Nanobody substitutions against a Bacteroidota phosphoribosylpyrophosphate synthetase

A phenylalanine on a helix was the landmark of this site on the target, a Bacteroidota phosphoribosylpyrophosphate synthetase, or possibly one domain of it. A methionine and an aspartate shared the helix, with strands and loops alongside. The binder was a 115-residue nanobody. All structures here were computed, and every binding effect is a prediction drawn from them, with nothing measured.

Target sequence: MTLNGYDTLVEASNDLRKRGFTARYELKGNKLENIETHKTYQPEDLQIVEYHRFEGKSNPADSAIIFALEMIGEEEKGTVIMNYSSEVNMDLFAFMDKVRIKPSVSD

Starting nanobody: QVQLQESGGGLVQAGGSLRLSCAVSGITFSDAILYWYRQAPGKQRELVAIIASNGATNYADSAKGRFTISRDNTKNTVYLQMDNLKPEDTAVYYCNALGDGRKYWGQGTQVTVSS

Predicted complex (target, then binder):
Amino acid sequence: MTLNGYDTLVEASNDLRKRGFTARYELKGNKLENIETHKTYQPEDLQIVEYHRFEGKSNPADSAIIFALEMIGEEEKGTVIMNYSSEVNMDLFAFMDKVRIKPSVSD
Amino acid sequence: QVQLQESGGGLVQAGGSLRLSCAVSGITFSDAILYWYRQAPGKQRELVAIIASNGATNYADSAKGRFTISRDNTKNTVYLQMDNLKPEDTAVYYCNALGDGRKYWGQGTQVTVSS
Repeated sequence: MTLNGYDTLVEASNDLRKRGFTARYELKGNKLENIETHKTYQPEDLQIVEYHRFEGKSNPADSAIIFALEMIGEEEKGTVIMNYSSEVNMDLFAFMDKVRIKPSVSD
Repeated sequence: QVQLQESGGGLVQAGGSLRLSCAVSGITFSDAILYWYRQAPGKQRELVAIIASNGATNYADSAKGRFTISRDNTKNTVYLQMDNLKPEDTAVYYCNALGDGRKYWGQGTQVTVSS
């Protein structure tokens, strides 16, 4: 896993899309849903390839994590965004905690 | 090399308070996201509280108004202040860290709340 610094969430999202992470996911119930196909995934179906944190120094609502995900056993790749606010979705944090993190590029 | 060590658990009467601590070494603590989880016998582990690297927090509904998560970056320690404890808060409490591209778990500390 590579922890890369992007200046903004938009930059990270755009670069990840260019790198093949084109699906976008949202939590629906206790499963992660591809918002275009409506297919759902359990944590065991996924792995985190990398993630990037952004801190909103002037506005806490700008604080977020973007996760780059691979589907185990399929070619689908995509992203999910977790915002930091007093209204942060605890279920999404709990879901992502169950998703394994792919080892970094170290041998 | 990475260590998460919880402390502060124990037996307490209902209505009482406990402060849990989790000392973290071997990662860049100031960049980490810290979590407290708990697991009661026969139940799945549940997220109780989260504190992000920028200090933003959130809580499970069962903890709101009674529990406070905090962090001290000079001591590499995350805390869970638990007030007005109830028997249903009885569980093993675990700290967890997301940092340096990895997730780390502590061994847990037992909290027992008697009536």

Residues were numbered sequentially along each chain, without an antibody numbering scheme. Each variant was built on and compared with the working design, the best so far, and its substitutions were kept only if it did better.

In the starting binder, p.Asn58Ser with p.Gly99Lys sharply reduced predicted binding. Binder Asn58, in CDR2, had hydrogen-bonded to the backbone of target Val88 and rested against Val88 and Met90, while Gly99 in CDR3 only grazed target Tyr51. The variant had no reliable pose. Serine may have been too short to reach that backbone, although the added bulk and charge of lysine could also have been responsible.

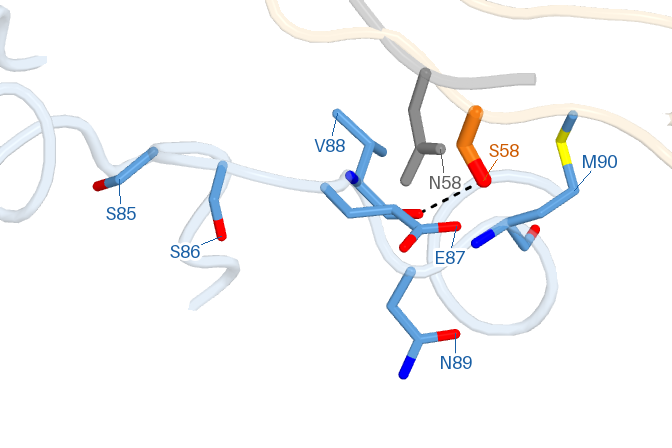
Binder p.Asn58Ser near target Val88 and Met90, with the old side chain gray, the new one orange and target residues blue. In every panel, a dashed line is a polar contact in that particular model; the text follows the consensus of the predictions, so the two can differ.

The next change was p.Ala52Ile with p.Ser53Arg, both in CDR2, and the modelled hold on the target became far looser. Binder Ala52 had lain against target Tyr84, and binder Ser53 had hydrogen-bonded to target Arg53 and Glu55. No placement could be trusted afterwards. An arginine facing the target's own arginine might have been repelled, but its effect was not separated from that of isoleucine.

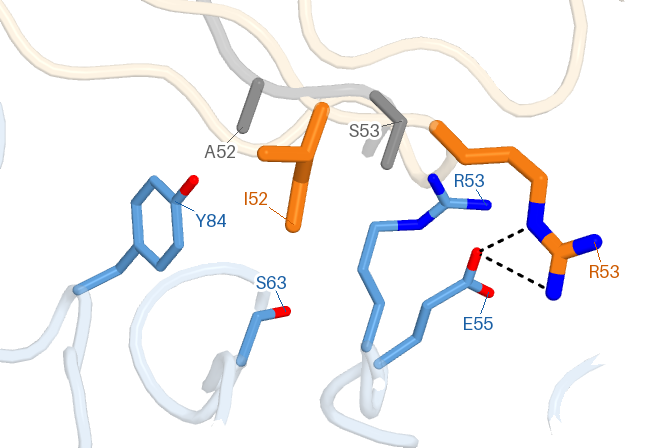
Binder p.Ala52Ile and p.Ser53Arg beside target Arg53, Glu55 and Tyr84.

Per the model, p.Asn96Asp in CDR3 probably raised affinity. Binder Asn96 had scarcely met target Asp97, and the aspartate put a like charge close to it, which would ordinarily be unfavorable. Elsewhere, binder Asn54 gained a hydrogen bond to the backbone of target Tyr84, and binder Ile33 left target Ile65. A small resettling of the binder may have helped, but the local contact did not explain the gain. This variant became the working design.

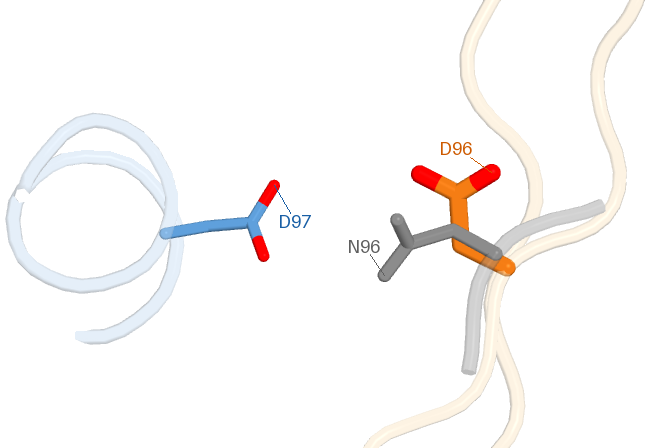
Binder p.Asn96Asp beside target Asp97.

Consider p.Asn54His in CDR2 with p.Lys103Tyr in CDR3, which greatly worsened predicted binding. Binder Asn54 had touched target Tyr84 and bonded to its backbone. Binder Lys103 had hydrogen-bonded to the backbone of target Asp97 and Val99 and lain along target Ile101. The model could not place the variant with confidence. Tyrosine lacks the flexible, charged tip that suits backbone carbonyls, though histidine may have contributed too.

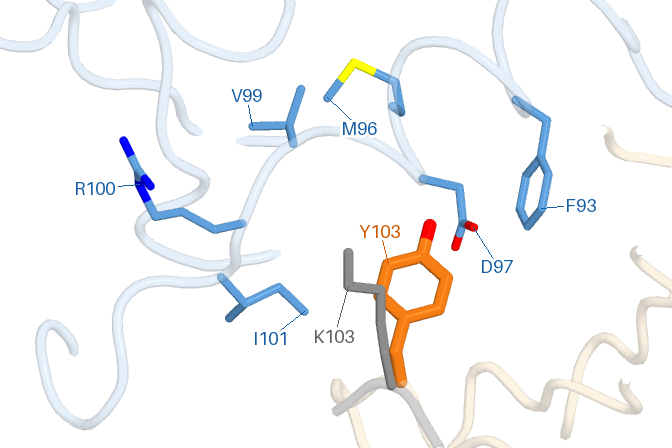
Binder p.Lys103Tyr near target Asp97, Val99 and Ile101, with the variant laid onto the earlier design's pose.

In this binder, p.Tyr35Leu in CDR1 severely reduced predicted binding. The tyrosine had pressed against target Phe93 and Asp97, and with leucine no credible pose emerged. As the only substitution, it suggested that hydrophobicity alone was insufficient here. Tyrosine offers a flat ring to the phenylalanine and a polar edge to the aspartate, and leucine offers neither.

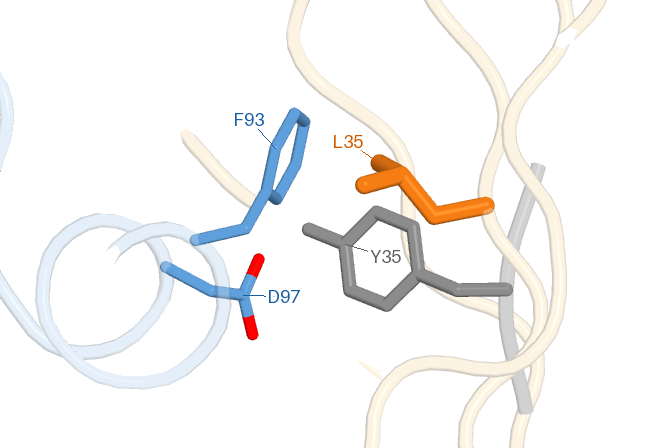
Binder p.Tyr35Leu beside target Phe93 and Asp97.

With the change to p.Asn54Asp in CDR2, the computed hold was neither appreciably tighter nor looser. The asparagine's contacts with target Tyr84 gave way to an aspartate that lay against target Glu55 and hydrogen-bonded to target Ser63. A small polar residue could apparently find alternative partners here, trading contacts about evenly. The working design kept Asn54.

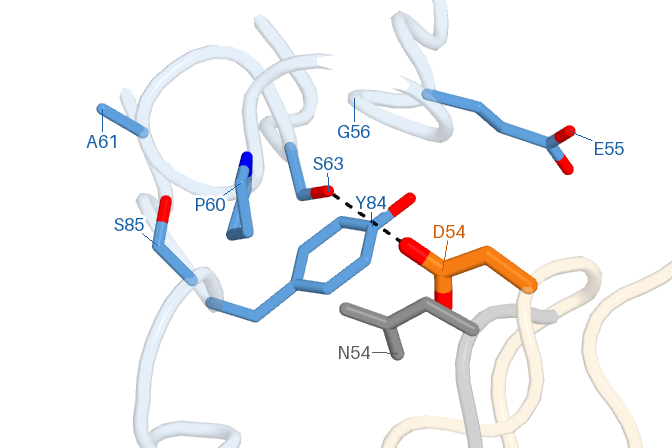
Binder p.Asn54Asp among target Glu55, Ser63 and Tyr84.

According to the model, p.Tyr35Lys in CDR1 with p.Gly101Ile in CDR3 probably lowered affinity. Binder Lys35 formed a salt bridge with target Asp97 but gave up the tyrosine's contact with Phe93. The new isoleucine touched the target's Ile101, replacing the glycine's backbone hydrogen bond to target Tyr51. Binder Ile33 gained contact with target Tyr84 as Asn54 lost it, and binder Asp31 and Ser53 lost, respectively, a salt bridge and a hydrogen bond to target Arg53. The new contacts seemingly did not repay these losses.

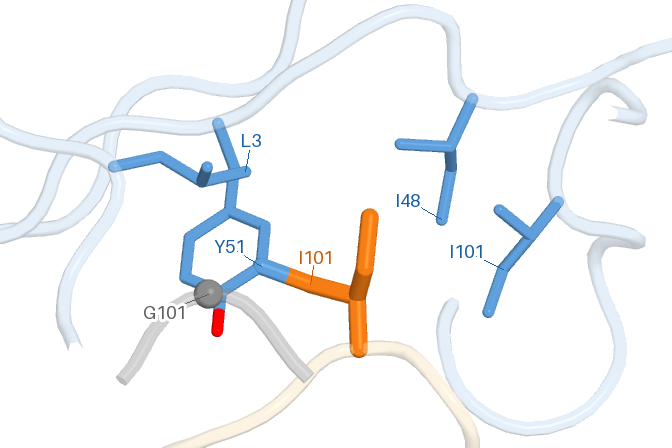
Binder p.Gly101Ile near target Tyr51 and Ile101, with the old binder laid onto the new pose.

Next came p.Ile50Arg in CDR2, which made predicted binding much worse. Binder Ile50 had nestled against target Val88, Met90 and Phe93, a nonpolar patch well matched to its branched hydrocarbon. The arginine variant found no dependable pose. Burying a long, charged side chain there, away from water, was probably too costly.

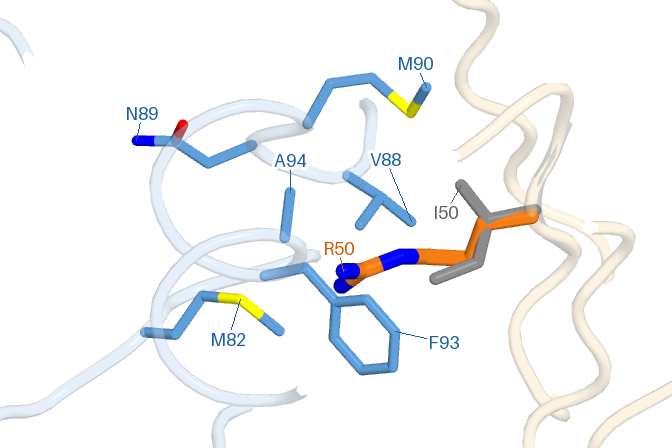
Binder p.Ile50Arg near target Val88, Met90 and Phe93, with the variant laid onto the earlier design's pose.

In this nanobody, p.Ile33Leu in CDR1 with p.Leu98Pro in CDR3 reduced modelled binding steeply. Binder Ile33 had contacted target Phe93, and binder Leu98 had leaned on target Tyr51. The variant's position was unresolved. Proline restricts the backbone and could have distorted CDR3, while leucine branches differently from isoleucine and might have fitted the ring less well.

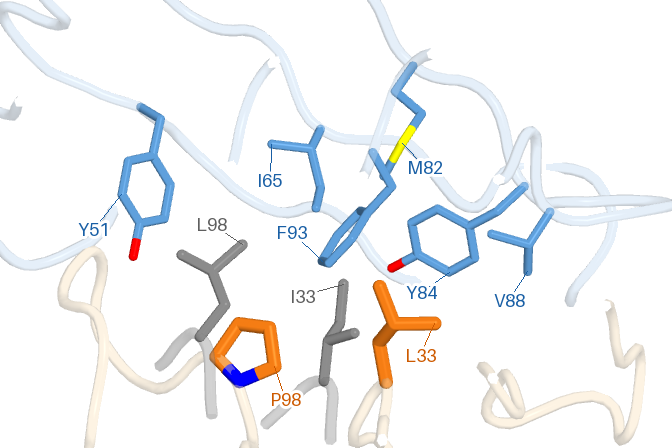
Binder p.Ile33Leu and p.Leu98Pro near target Phe93 and Tyr51.

The change to p.Ile33Ala in CDR1 with p.Asn54Phe in CDR2 left the predicted hold far looser. Binder Ile33 had covered part of target Phe93, and binder Asn54 had bonded to the backbone of target Tyr84. No convincing complex resulted. Alanine removed nonpolar surface, and phenylalanine put a bulky ring in place of a hydrogen-bonding amide, so either could have done the damage.

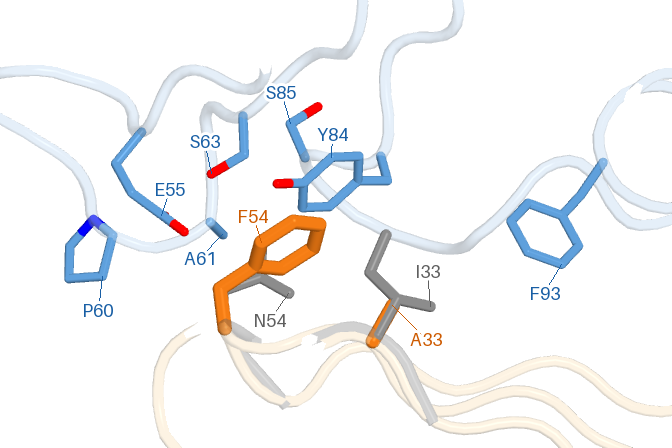
Binder p.Ile33Ala and p.Asn54Phe near target Phe93, Glu55 and Tyr84, with the variant laid onto the earlier design's pose.

Per the model, p.Asn58Leu in CDR2 with p.Leu98Phe in CDR3 probably lowered affinity by a wide margin, and no pose was reliable. Leucine is close to asparagine in size but cannot make the side-chain hydrogen bond that binder Asn58 had made to the backbone of target Val88. Phenylalanine at binder position 98 may also have crowded target Tyr51, where leucine had fitted.

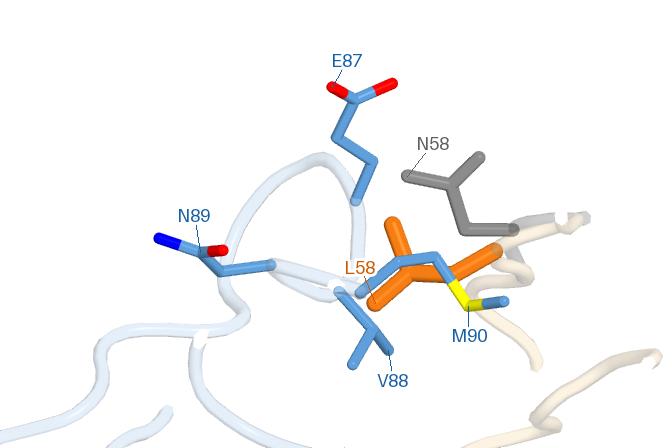
Binder p.Asn58Leu near target Val88 and Met90, with the variant laid onto the earlier design's pose.

Consider p.Asn58Asp in CDR2 with p.Lys103Arg in CDR3, which worsened predicted binding markedly. Both looked conservative, yet the variant could not be confidently positioned. Aspartate lacks the amide hydrogens that binder Asn58 presumably donated to the backbone of target Val88. Arginine keeps the charge of binder Lys103, but its broad, flat tip may not have suited the backbone of target Asp97 and Val99. The blame could not be divided.

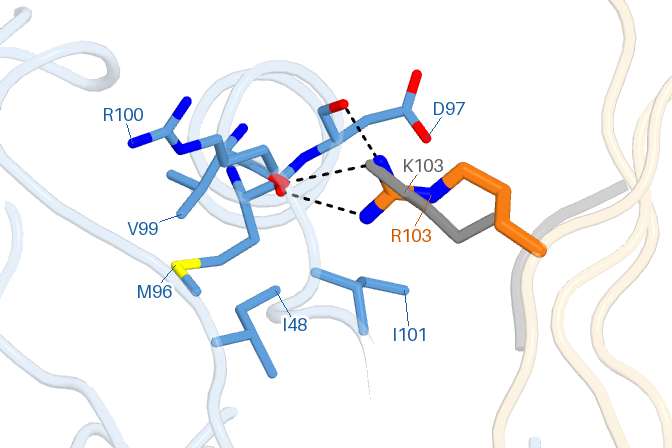
Binder p.Lys103Arg near target Asp97, Val99 and Ile101.

In this binder, p.Ile50Glu in CDR2 greatly reduced predicted binding. The isoleucine's fit against target Val88, Met90 and Phe93 gave way to no trustworthy pose. Since arginine had fared similarly, the patch appeared to reject charge of either sign.

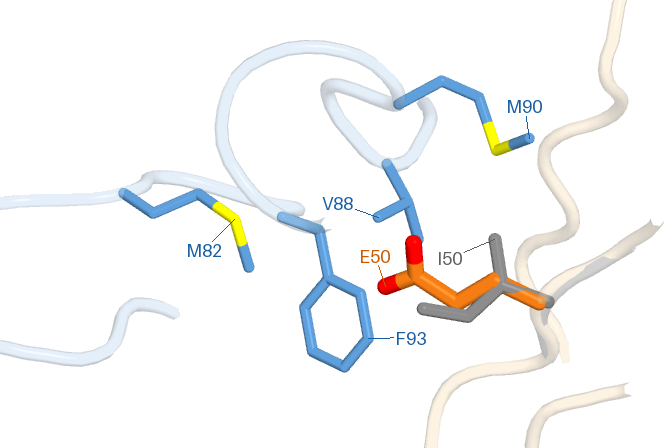
Binder p.Ile50Glu near target Val88, Met90 and Phe93, with the variant laid onto the earlier design's pose.

The change was then p.Ala52Ser with p.Ser53Arg in CDR2, and the computed hold was much looser. Binder Ala52 had touched target Tyr84 and binder Ser53 had bonded to target Arg53 and Glu55, but the variant had no assured placement. Arginine at binder position 53 had now fared badly beside both a nonpolar and a polar neighbor, making it the likelier cause, although it was not tested alone.

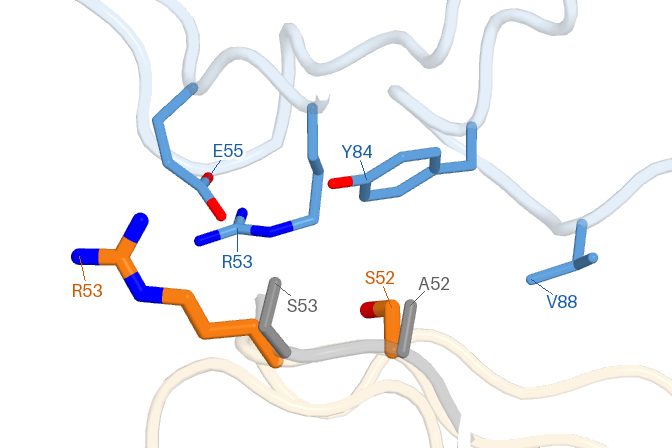
Binder p.Ala52Ser and p.Ser53Arg near target Arg53, Glu55 and Tyr84, with the variant laid onto the earlier design's pose.

By the model's estimate, p.Asp31Gly in CDR1 with p.Tyr59Phe in CDR2 probably boosted affinity. Binder Gly31 kept the backbone hydrogen bond to target Arg53 but lost the aspartate's salt bridge and side-chain contact with it. Binder Phe59, like the tyrosine, only brushed target Met90. These contacts did not account for the gain, though they suggested that the salt bridge was dispensable. Both substitutions entered the working design.

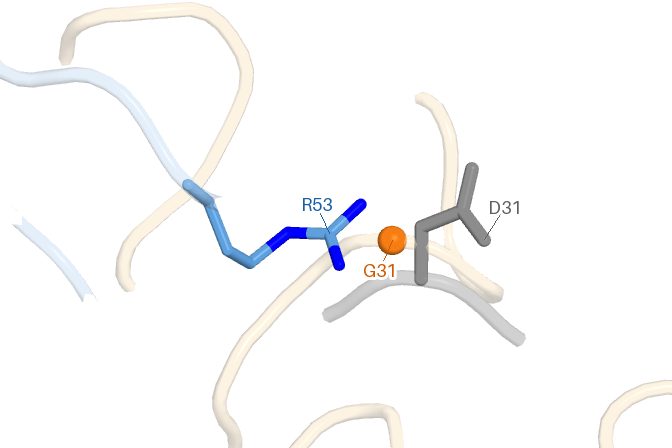
Binder p.Asp31Gly beside target Arg53.

Consider p.Ser53Tyr in CDR2 with p.Gly101Ile in CDR3, which worsened predicted binding. Binder Tyr53 bonded to the backbone of target Phe54 and lay against target Glu55 and Tyr84, but lost the serine's hydrogen bonds to target Arg53 and Glu55. Binder Ile101 made no lasting contact, forfeiting the glycine's bond to target Tyr51, and binder Ala56 drew away from target Glu87. The Tyr51 bond had vanished in both variants carrying this isoleucine, hinting that the loop needed glycine's compactness or flexibility.

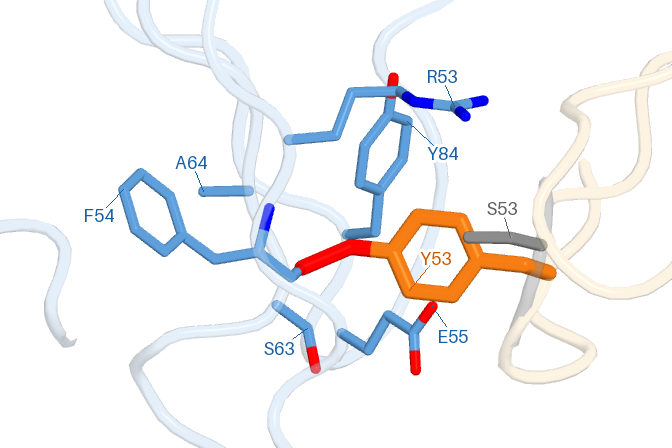
Binder p.Ser53Tyr among target Arg53, Phe54, Glu55 and Tyr84.

In this nanobody, p.Lys103Thr in CDR3 cut predicted binding drastically and left no reliable pose. Binder Lys103 had stretched along target Ile101 to the backbone of Asp97 and Val99, where carbonyls at a helix end would welcome a positive charge. Threonine is short and neutral. This lone substitution supported a specific need for lysine's reach and tip, consistent with the tyrosine and arginine variants.

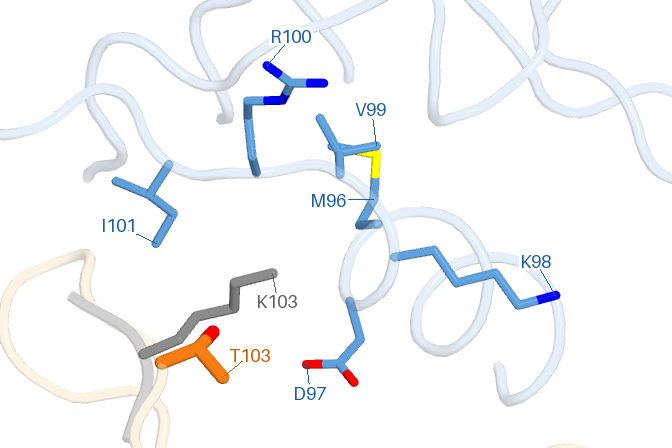
Binder p.Lys103Thr near target Asp97, Val99 and Ile101, with the variant laid onto the earlier design's pose.

With the change to p.Asn58Phe in CDR2, the modelled hold became far looser. The ring settled against target Tyr84 and Phe93, abandoning the asparagine's bond to the Val88 backbone and its contacts with Val88 and Met90. Binder Tyr35 also lost a hydrogen bond to target Asp97, while binder Ile50 and Ser53 no longer pressed on target Val88 and Arg53, respectively. The amide seemed to hold this region in register, in keeping with the other replacements of Asn58.

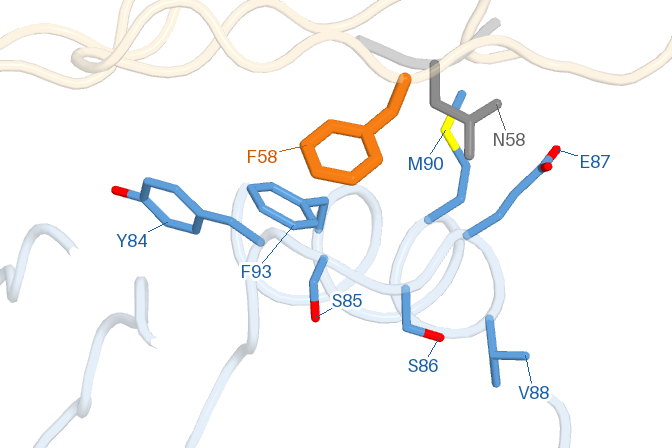
Binder p.Asn58Phe among target Tyr84, Val88, Met90 and Phe93.

Per the model, p.Ala52Val with p.Phe59Val, both in CDR2, probably raised affinity. Binder Val52 lay against target Tyr84 as alanine had, and Val59 remained at the fringe of target Met90. Binder Asn54 lost its bond to the Tyr84 backbone, and binder Ala56 and Leu98 parted from target Glu87 and Phe67, respectively. Valine may have filled the space beside Tyr84 better, but the contacts gave no clear explanation and neither substitution was isolated. Both were kept.

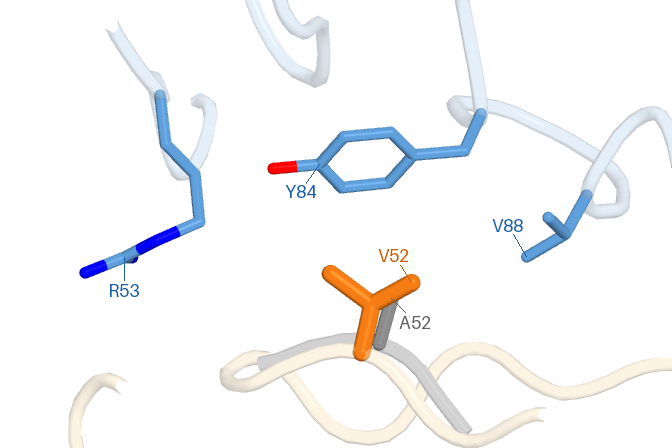
Binder p.Ala52Val near target Arg53, Tyr84 and Val88.

That variant was the best overall, carrying p.Asp31Gly, p.Ala52Val, p.Tyr59Val and p.Asn96Asp relative to the start. It was predicted to bind far better than the starting nanobody, with moderate confidence in the interface.

Final nanobody: QVQLQESGGGLVQAGGSLRLSCAVSGITFSGAILYWYRQAPGKQRELVAIIVSNGATNVADSAKGRFTISRDNTKNTVYLQMDNLKPEDTAVYYCDALGDGRKYWGQGTQVTVSS

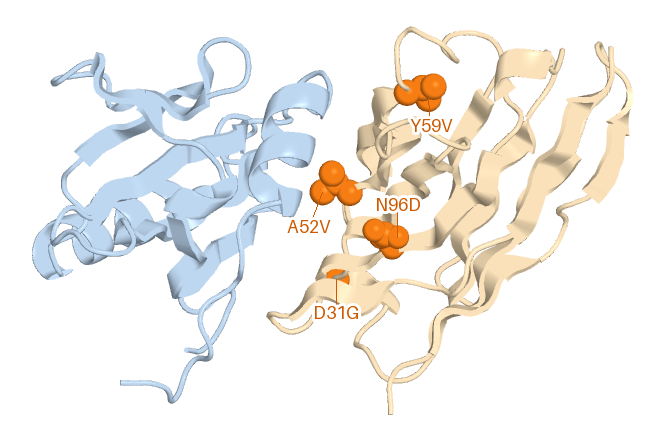
The whole final complex, with the target pale blue, the binder pale orange and side chains differing from the start as orange spheres.

The predictions favored a nonpolar core over target Val88, Met90 and Phe93, supplied by binder Ile50, with Ile33 on Phe93 and framework Leu47 on Met90 and Ala94. They favored tyrosine at binder position 35, spanning target Phe93 and Asp97 and joining framework Tyr37 in hydrogen bonding to that aspartate. They also favored precise partners for the target's backbone: binder Asn58 for Val88, and binder Lys103 for Asp97 and Val99. Single substitutions supported the choices at binder positions 35, 50, 58 and 103.

Around that core, with less direct evidence, the preferred binder residues were mostly small: valine at 52 against target Tyr84, serine at 53 for target Arg53 and Glu55, asparagine or aspartate at 54, and glycine at 101 with Leu98 beside target Tyr51. Binder positions 31, 59 and 96 accepted change, although the contacts did not explain the predicted gains. The models argued against charge at binder position 50, removal of the ring at 35 and replacement of Asn58 or Lys103, and more tentatively against bulky side chains at 53, 54 and 101.